User: Which surface of bacterial peptidyl-tRNA hydrolase does this nanobody cover?

Target: MSKLITITRQDLPIGYQIAQCCHSVADFAYYQPELFKYWRENSNYKICLSVKDEQSLIKLHKKLIDKGAQVVAFIEPDLQNQMTAITFYGTPEYQKVTSYLPLAGKQLNHNIL

Starting nanobody: QVQLQESGGGLVQAGGSLRLSCAGSGRLSDLLTLAWFRQAPGKEREFVSSIFVEIDLLVYRDSVKGRFTIARDNAANAVYLQMNSLKPEDTAVYYCAARSGDKEYNYWGQGTQVTVSS

Here is the predicted structure of the unmutated complex.
Amino acid sequence: MSKLITITRQDLPIGYQIAQCCHSVADFAYYQPELFKYWRENSNYKICLSVKDEQSLIKLHKKLIDKGAQVVAFIEPDLQNQMTAITFYGTPEYQKVTSYLPLAGKQLNHNIL
Amino acid sequence: QVQLQESGGGLVQAGGSLRLSCAGSGRLSDLLTLAWFRQAPGKEREFVSSIFVEIDLLVYRDSVKGRFTIARDNAANAVYLQMNSLKPEDTAVYYCAARSGDKEYNYWGQGTQVTVSS
Repeated sequence: MSKLITITRQDLPIGYQIAQCCHSVADFAYYQPELFKYWRENSNYKICLSVKDEQSLIKLHKKLIDKGAQVVAFIEPDLQNQMTAITFYGTPEYQKVTSYLPLAGKQLNHNIL
Repeated sequence: QVQLQESGGGLVQAGGSLRLSCAGSGRLSDLLTLAWFRQAPGKEREFVSSIFVEIDLLVYRDSVKGRFTIARDNAANAVYLQMNSLKPEDTAVYYCAARSGDKEYNYWGQGTQVTVSS
């Protein structure tokens, strides 16, 4: 079953993680509207996962792109234009890349930005 | 250590074009992000554009989208900003900047003046 997968960062406060995931999904809908519509009309399953920091997120973005995924990243102006979340259409094949990741809402360090 | 040097600034009429260049003394391909910022007199420095080196993701402030293009050239070890359809409000000192892995930009050039006359 395909899912819309969003990945954010554990080094952000939990409230920020929620907002960044929402921004990333909104950007996915805006930049990938046909794929978003397909997902919404078929599986409508959503999962939000996390990695520890920006460098981990960028490496994961590259890994998914290299495998052919359509990845949309949110770049947060209020955090020095850092990458804070990514969203992609997670076919079963792409899910193998991310299935080991913890859910979003986990915080690695106390409110470090 | 990376050292950055901008060039290509100058005086141009509104509607005109300029291409800014930034040469690096160390390998720019090893950096996380390369960026352009600008600062007008009496104003705070503002983000213009960046590129995430590993994935070639391009980012632009809204006011320059469609007019400015960031690109890099690994062979020349350079990043540049093509600025088209220039407006008087684009007048500023333009800075090349880079991040190596910190959350903040830690490498900065000395800046190049861009002046757009009406």

Expert: It covers a helix running through target Glu54, Ile58 and Lys62, and the neighbouring strands bearing Ile75 and Met83. CDR2 lies across this patch, while CDR3 reaches toward target Gln55 and Gln82. Nanobody numbering is sequential along the chain. Every structure and outcome here is computed, not measured.

User: The first round is p.Phe52Tyr in CDR2, where the phenylalanine rests on target Ile58, Ile75 and Met83. What happens?

Expert: It ranks worse, so the starting design remains the parent. No reliable pose emerges. The added hydroxyl may be costly to bury among these greasy side chains.

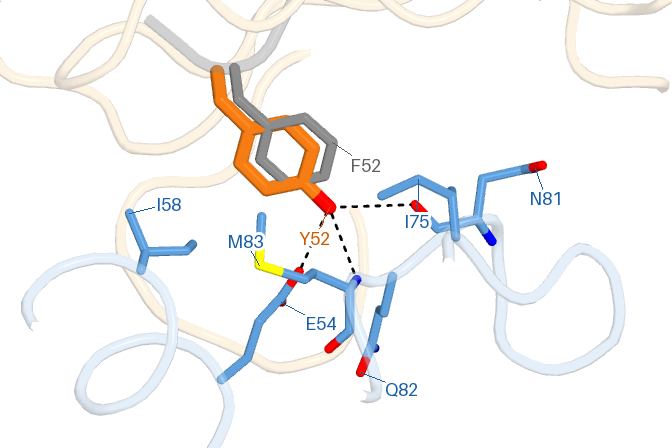
p.Phe52Tyr near target Ile58, Ile75 and Met83, with the old side chain gray, the new one orange and target residues blue. Here and below, any dashes link polar atoms that lie close in one sampled model; only those that persist from model to model count as bonds in the text.

User: And p.Asp102Ser in CDR3? The aspartate has no consistent contact with the target.

Expert: This ranks better and becomes the parent. Serine has no lasting contact either, so contacts don't explain the gain. Removing a negative charge near target Glu54 may help.

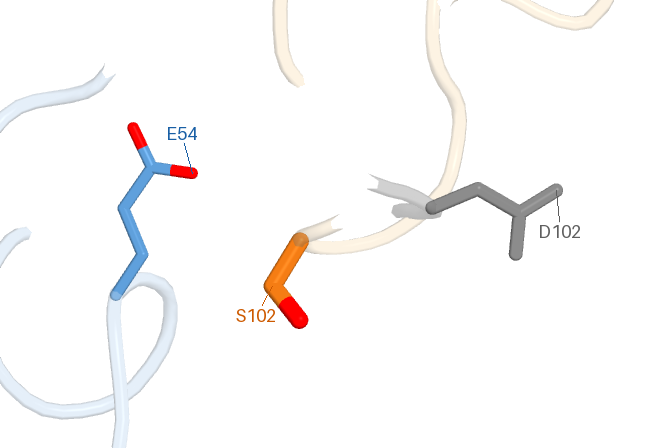
p.Asp102Ser with target Glu54.

User: What about p.Phe52His with p.Leu57Asn? Phe52 covers target Ile58, Ile75 and Met83, and Leu57 also leans on Ile75.

Expert: The pair ranks far worse and is dropped. The binder's placement becomes uncertain. Both mutations put polar groups against a hydrophobic patch, a likely cost, though their shares can't be separated.

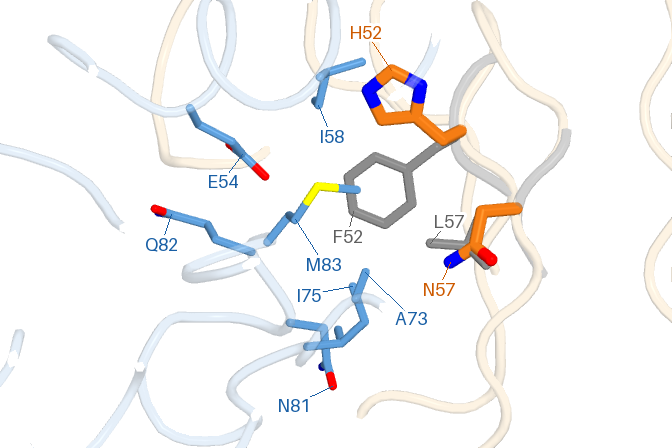
p.Phe52His and p.Leu57Asn laid onto the parent's pose, near target Ile58, Ile75 and Met83.

User: The binder's own Glu54, in CDR2, lies against target Lys62. How does p.Glu54Asp fare?

Expert: It ranks about level, and the parent stays. The shorter aspartate only grazes Lys62, suggesting that the glutamate's contact contributes little.

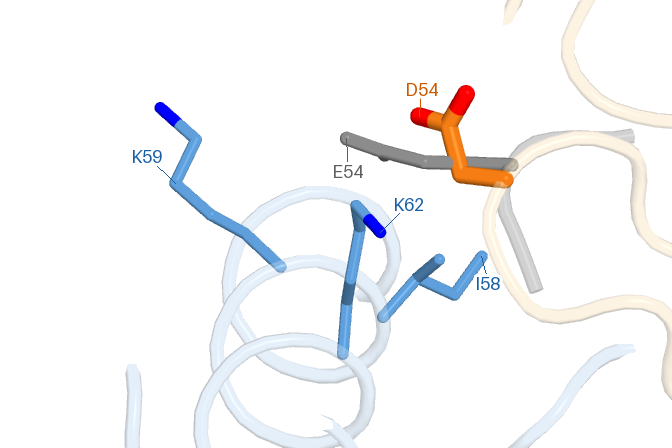
p.Glu54Asp with target Ile58, Lys59 and Lys62.

User: Next is p.Gly101Asn with p.Ser102Thr. In the parent, Gly101 brushes target Gln55 and Ser102 has no stable partner.

Expert: Together they underperform in silico and are set aside. Without a trustworthy pose, the cause is unclear. Glycine allows backbone shapes that other residues resist, and threonine adds a branch, so either could disturb CDR3.

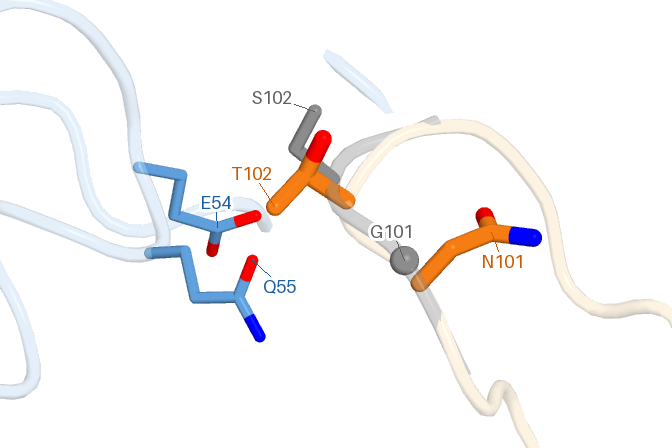
p.Gly101Asn and p.Ser102Thr with target Glu54 and Gln55.

User: What does p.Leu57Ala do on its own, given the leucine's contact with target Ile75?

Expert: It is computed to be strongly unfavorable, and Leu57 stays. The complex has no dependable pose. Alanine is probably too short to cover Ile75, so being nonpolar seems insufficient here.

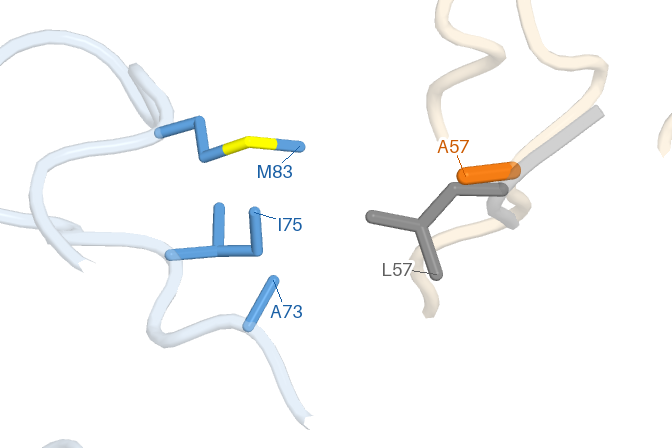
p.Leu57Ala with target Ala73, Ile75 and Met83.

User: Now p.Ile55Asp with p.Arg99Met. Ile55 sits against target Ile58, His61 and Lys62, while Arg99 forms a salt bridge with target Glu54.

Expert: This variant ranks far worse and goes no further. It has no convincing placement. Aspartate brings charge into a packed site, and methionine cannot form the salt bridge; either or both could be responsible.

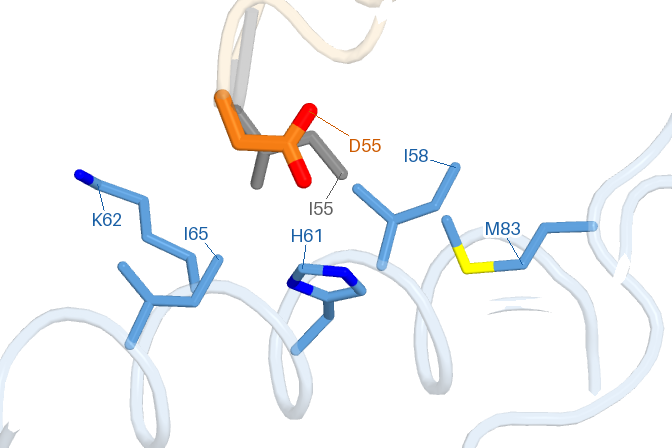
p.Ile55Asp from this pair, laid onto the parent's pose near target Ile58, His61 and Lys62.

User: How about p.Glu54Leu with p.Glu104Gly? Binder Glu54 meets target Lys62, and Glu104 in CDR3 just skims target Gln80.

Expert: The combination outperforms the parent in silico, and both mutations carry forward. Leu54 nestles against target Ile58, Lys59 and Lys62, Gly104 lightly touches Gln80 and Gln82, and binder Ser102 gains a hydrogen bond to target Glu54. Lysine's long hydrocarbon stem makes a plausible partner for leucine, while glycine may let CDR3 settle. Neither mutation can take sole credit.

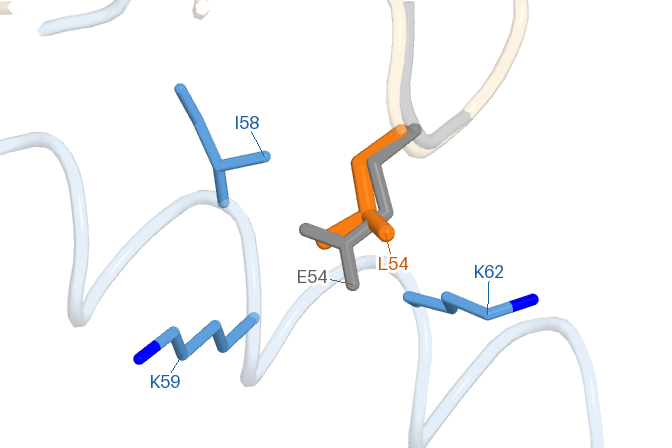
p.Glu54Leu from this pair, with target Ile58, Lys59 and Lys62.

User: And p.Ile55Val, where the isoleucine contacts target Ile58, His61 and Lys62?

Expert: Valine ranks better, giving a new parent. It keeps His61 and Lys62 and trades Ile58 for Ile65. The smaller branched side chain may fit more comfortably along the helix while staying hydrophobic.

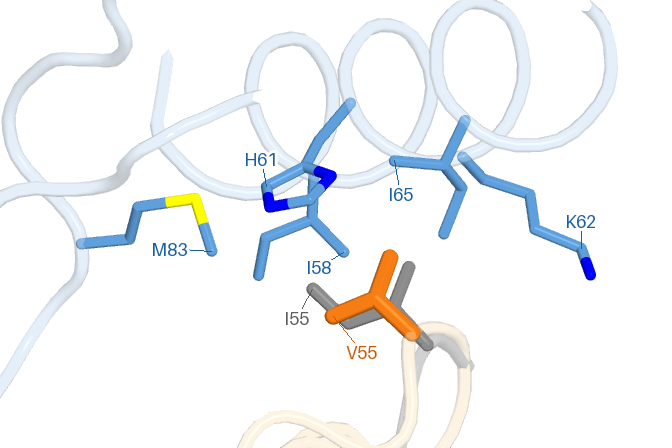
p.Ile55Val with target Ile58, His61, Lys62 and Ile65.

User: This round combines p.Phe52Gly and p.Val55Tyr. Phe52 now touches target Ile58, Ile75, Gln82 and Met83, and Val55 touches His61, Lys62 and Ile65.

Expert: The result is computed to be highly unfavorable, so the parent stands. No credible pose is found. Losing the phenyl ring could leave a cavity, and tyrosine could crowd the helix, but the effects are entangled.

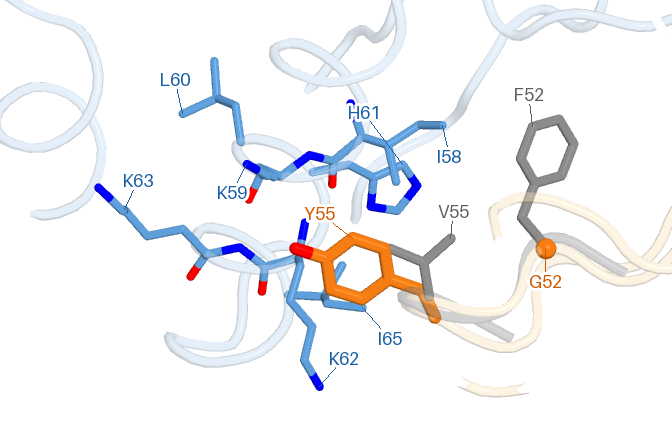
p.Val55Tyr and p.Phe52Gly laid onto the parent's pose, near target Ile58, His61, Lys62 and Ile65.

User: What about p.Phe52Tyr in this parent, with the ring starting against target Ile58, Ile75, Gln82 and Met83?

Expert: It ranks far worse, and phenylalanine is kept. Tyrosine still lies on Ile58, Ile75 and Met83, and it hydrogen-bonds to target Glu54 and the backbone of Asn81 and Met83. The contacts alone don't explain the drop. Perhaps those bonds fail to repay the cost of stripping water from the hydroxyl and fitting it in.

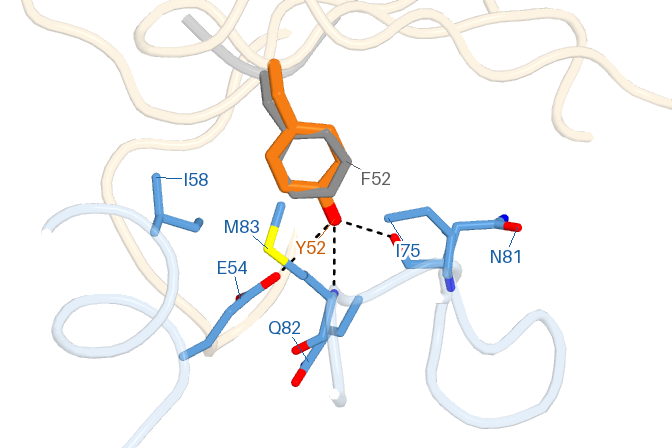
p.Phe52Tyr with target Glu54, Ile58, Ile75, Asn81 and Met83.

User: Binder Leu54 lies on target Ile58, Lys59 and Lys62. What follows from p.Leu54Trp?

Expert: Tryptophan underperforms in silico and isn't retained. It contacts target Gln55, Ile58 and Lys59 but leaves Lys62. Elsewhere, binder Leu32 loses Ile58, and Ser102 loses its bond to target Glu54. The bulky ring seems to unsettle the neighbouring loops.

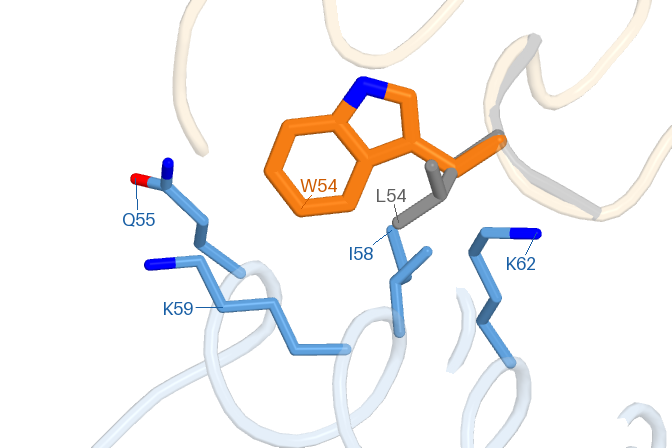
p.Leu54Trp with target Gln55, Ile58, Lys59 and Lys62.

User: And p.Leu57Tyr, replacing the leucine that rests on target Ile75?

Expert: That ranks worse, leaving the parent unchanged. Tyrosine reaches target His61 and Ala73 as well as Ile75 and hydrogen-bonds to Ala73's backbone, while binder Arg99 picks up target Gln82. The added contacts don't account for the decline; leucine may simply match the site's shape better.

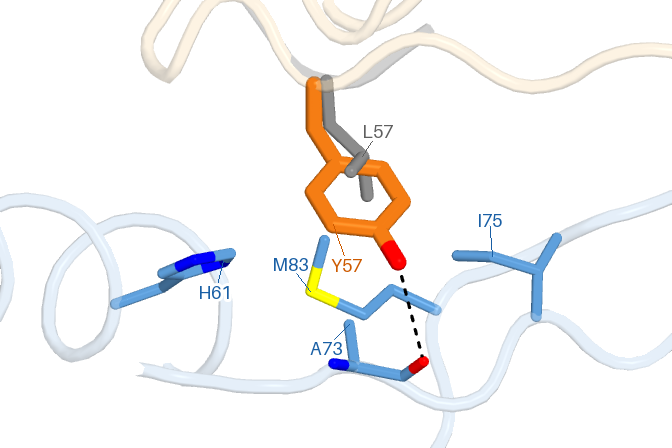
p.Leu57Tyr with target His61, Ala73 and Ile75.

User: How does p.Val55His compare, with valine tucked against target His61, Lys62 and Ile65?

Expert: It underperforms by a wide margin in silico, so Val55 stays. Histidine hydrogen-bonds to target His61 and still meets Lys62, but the Ile65 contact goes, as does binder Leu57's contact with Ile75. A larger polar ring probably displaces useful hydrophobic packing.

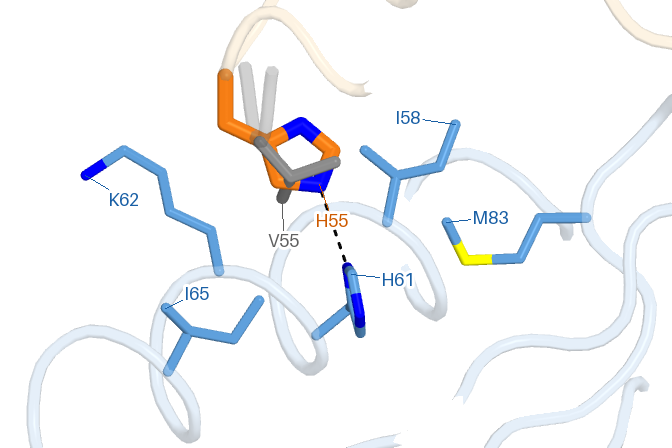
p.Val55His with target His61, Lys62 and Ile65.

User: Next, p.Leu32Lys with p.Tyr105Phe. Leu32 in CDR1 leans on target Ile58, and Tyr105 in CDR3 grazes Gln80.

Expert: They rank far worse, and neither is kept. Lys32 retains Ile58, forms a salt bridge with target Glu54 and hydrogen-bonds to Gln55, while Phe105 skims Gln80 and Asn81. Binder Lys65 gains a hydrogen bond to target Tyr31, but Ser102 loses its bond to Glu54. Lysine may compete for that glutamate, although the lost tyrosine hydroxyl could also matter.

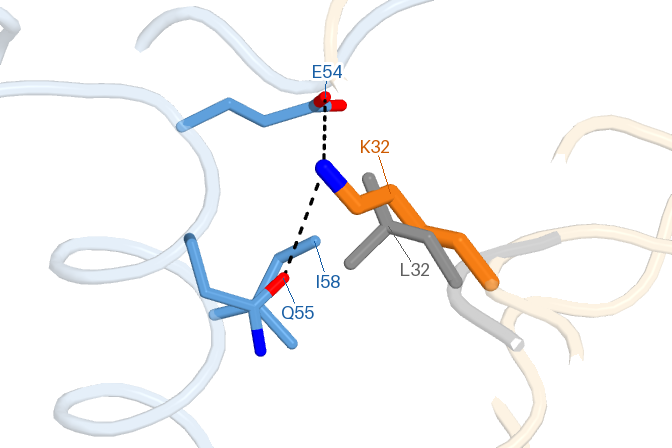
p.Leu32Lys from this pair, with target Glu54, Gln55 and Ile58.

User: Ser102 now hydrogen-bonds to target Glu54 and, through a backbone bond, to Gln82. What does p.Ser102Ile do?

Expert: It is computed to be unfavorable, and serine remains. Isoleucine makes only glancing contact with target Asp11, Glu54, Gln82 and Ile112. Both hydrogen bonds disappear, which likely explains the decline in this mostly polar corner.

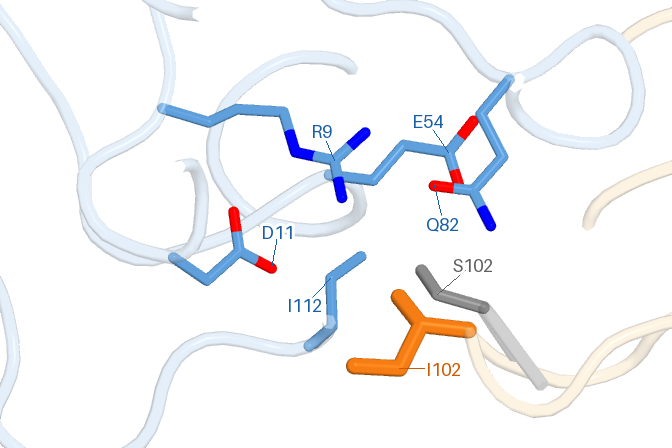
p.Ser102Ile with target Asp11, Glu54, Gln82 and Ile112.

User: What about p.Leu32Trp with p.Ser102Glu? Leu32 contacts target Ile58, and Ser102 bonds to target Glu54 and Gln82.

Expert: This pair ranks far worse and is discarded. Trp32 lies on target Gln55 instead of Ile58, and Glu102 sits near the like charges of target Asp11 and Asp53. Repulsion would fit the earlier gain from removing Asp102, but the lost packing may contribute too.

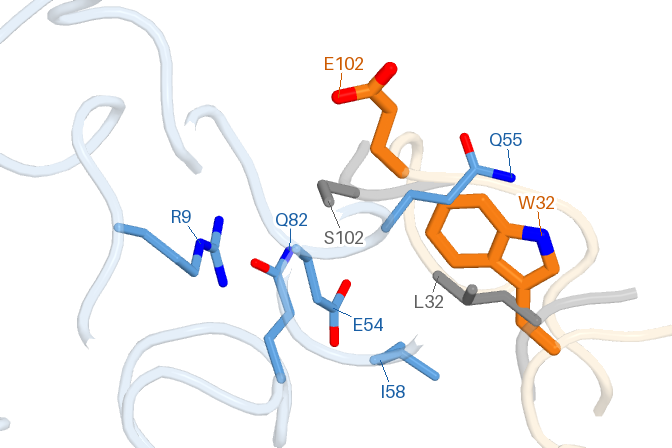
p.Ser102Glu and p.Leu32Trp with target Glu54, Gln55, Ile58 and Gln82.

User: And p.Phe52Trp with p.Leu57Arg? Phe52 covers target Ile58, Ile75, Gln82 and Met83, and Leu57 shares Ile75.

Expert: In silico they underperform badly, so the parent holds. The pose is too uncertain to read. Tryptophan may be oversized, and arginine brings charge to a hydrophobic spot, but neither is tested alone.

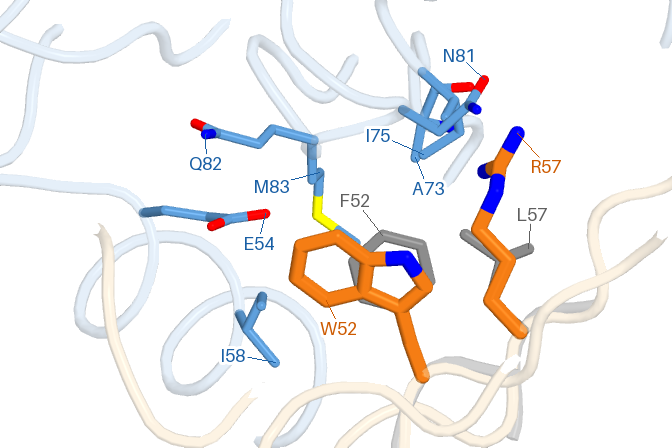
p.Phe52Trp and p.Leu57Arg laid onto the parent's pose, near target Ile58, Ile75 and Met83.

User: How does p.Ser102Arg fare, replacing the serine bonded to target Glu54 and Gln82?

Expert: It ranks worse and isn't adopted. Arginine merely brushes Gln82 and forms no salt bridge with the nearby acids. Small size and a well-placed hydroxyl appear to matter more here than opposite charge.

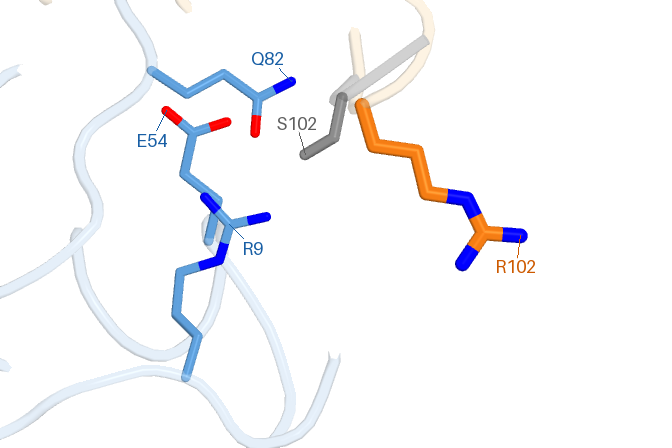
p.Ser102Arg with target Arg9, Glu54 and Gln82.

User: Which design comes out best overall?

Expert: The one carrying p.Glu54Leu, p.Ile55Val, p.Asp102Ser and p.Glu104Gly. It ranks far better than the start, and its predicted interface is moderately confident.

Final nanobody: QVQLQESGGGLVQAGGSLRLSCAGSGRLSDLLTLAWFRQAPGKEREFVSSIFVLVDLLVYRDSVKGRFTIARDNAANAVYLQMNSLKPEDTAVYYCAARSGSKGYNYWGQGTQVTVSS

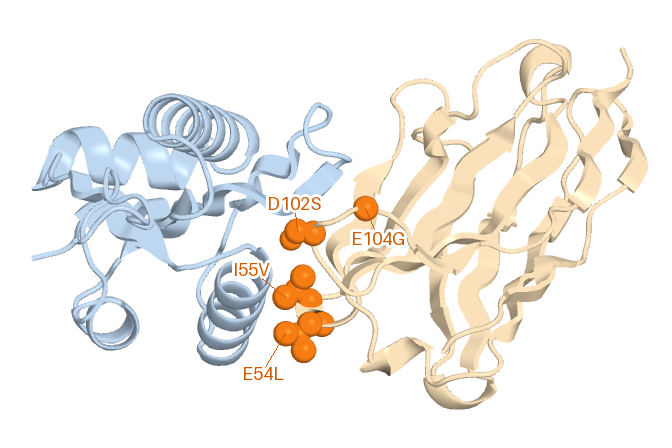
The final complex, with the target pale blue, the binder pale orange and side chains that differ from the start as orange spheres.

User: So what does this target want from a binder?

Expert: The predictions favor a closely fitted hydrophobic CDR2. Binder Phe52 covers target Ile58, Ile75 and Met83, and Leu57 supplies a medium-sized aliphatic side chain on Ile75. Along the helix, they favor compact Val55 and, with the caveat that it arrives alongside Gly104, Leu54. Binder Leu32 on target Ile58, Val59 on Ile75 and Phe47 on Asn81 complete the packing, though none is tested alone.

At the polar edge, they favor small, neutral Ser102 bonded to target Glu54 and Gln82. The best design also keeps Arg99's salt bridge to target Glu54 and has a backbone bond from Gly104 to Gln80, whose separate contributions are unknown.

They disfavor a hydroxyl on the ring at binder position 52, large rings at 54, 55 and 57, shrinking 57 to alanine, and acidic or bulky residues at 102. Extra hydrogen bonds around the hydrophobic patch repeatedly accompany worse rankings, so the predictions favor preserving its fit over adding polar contacts.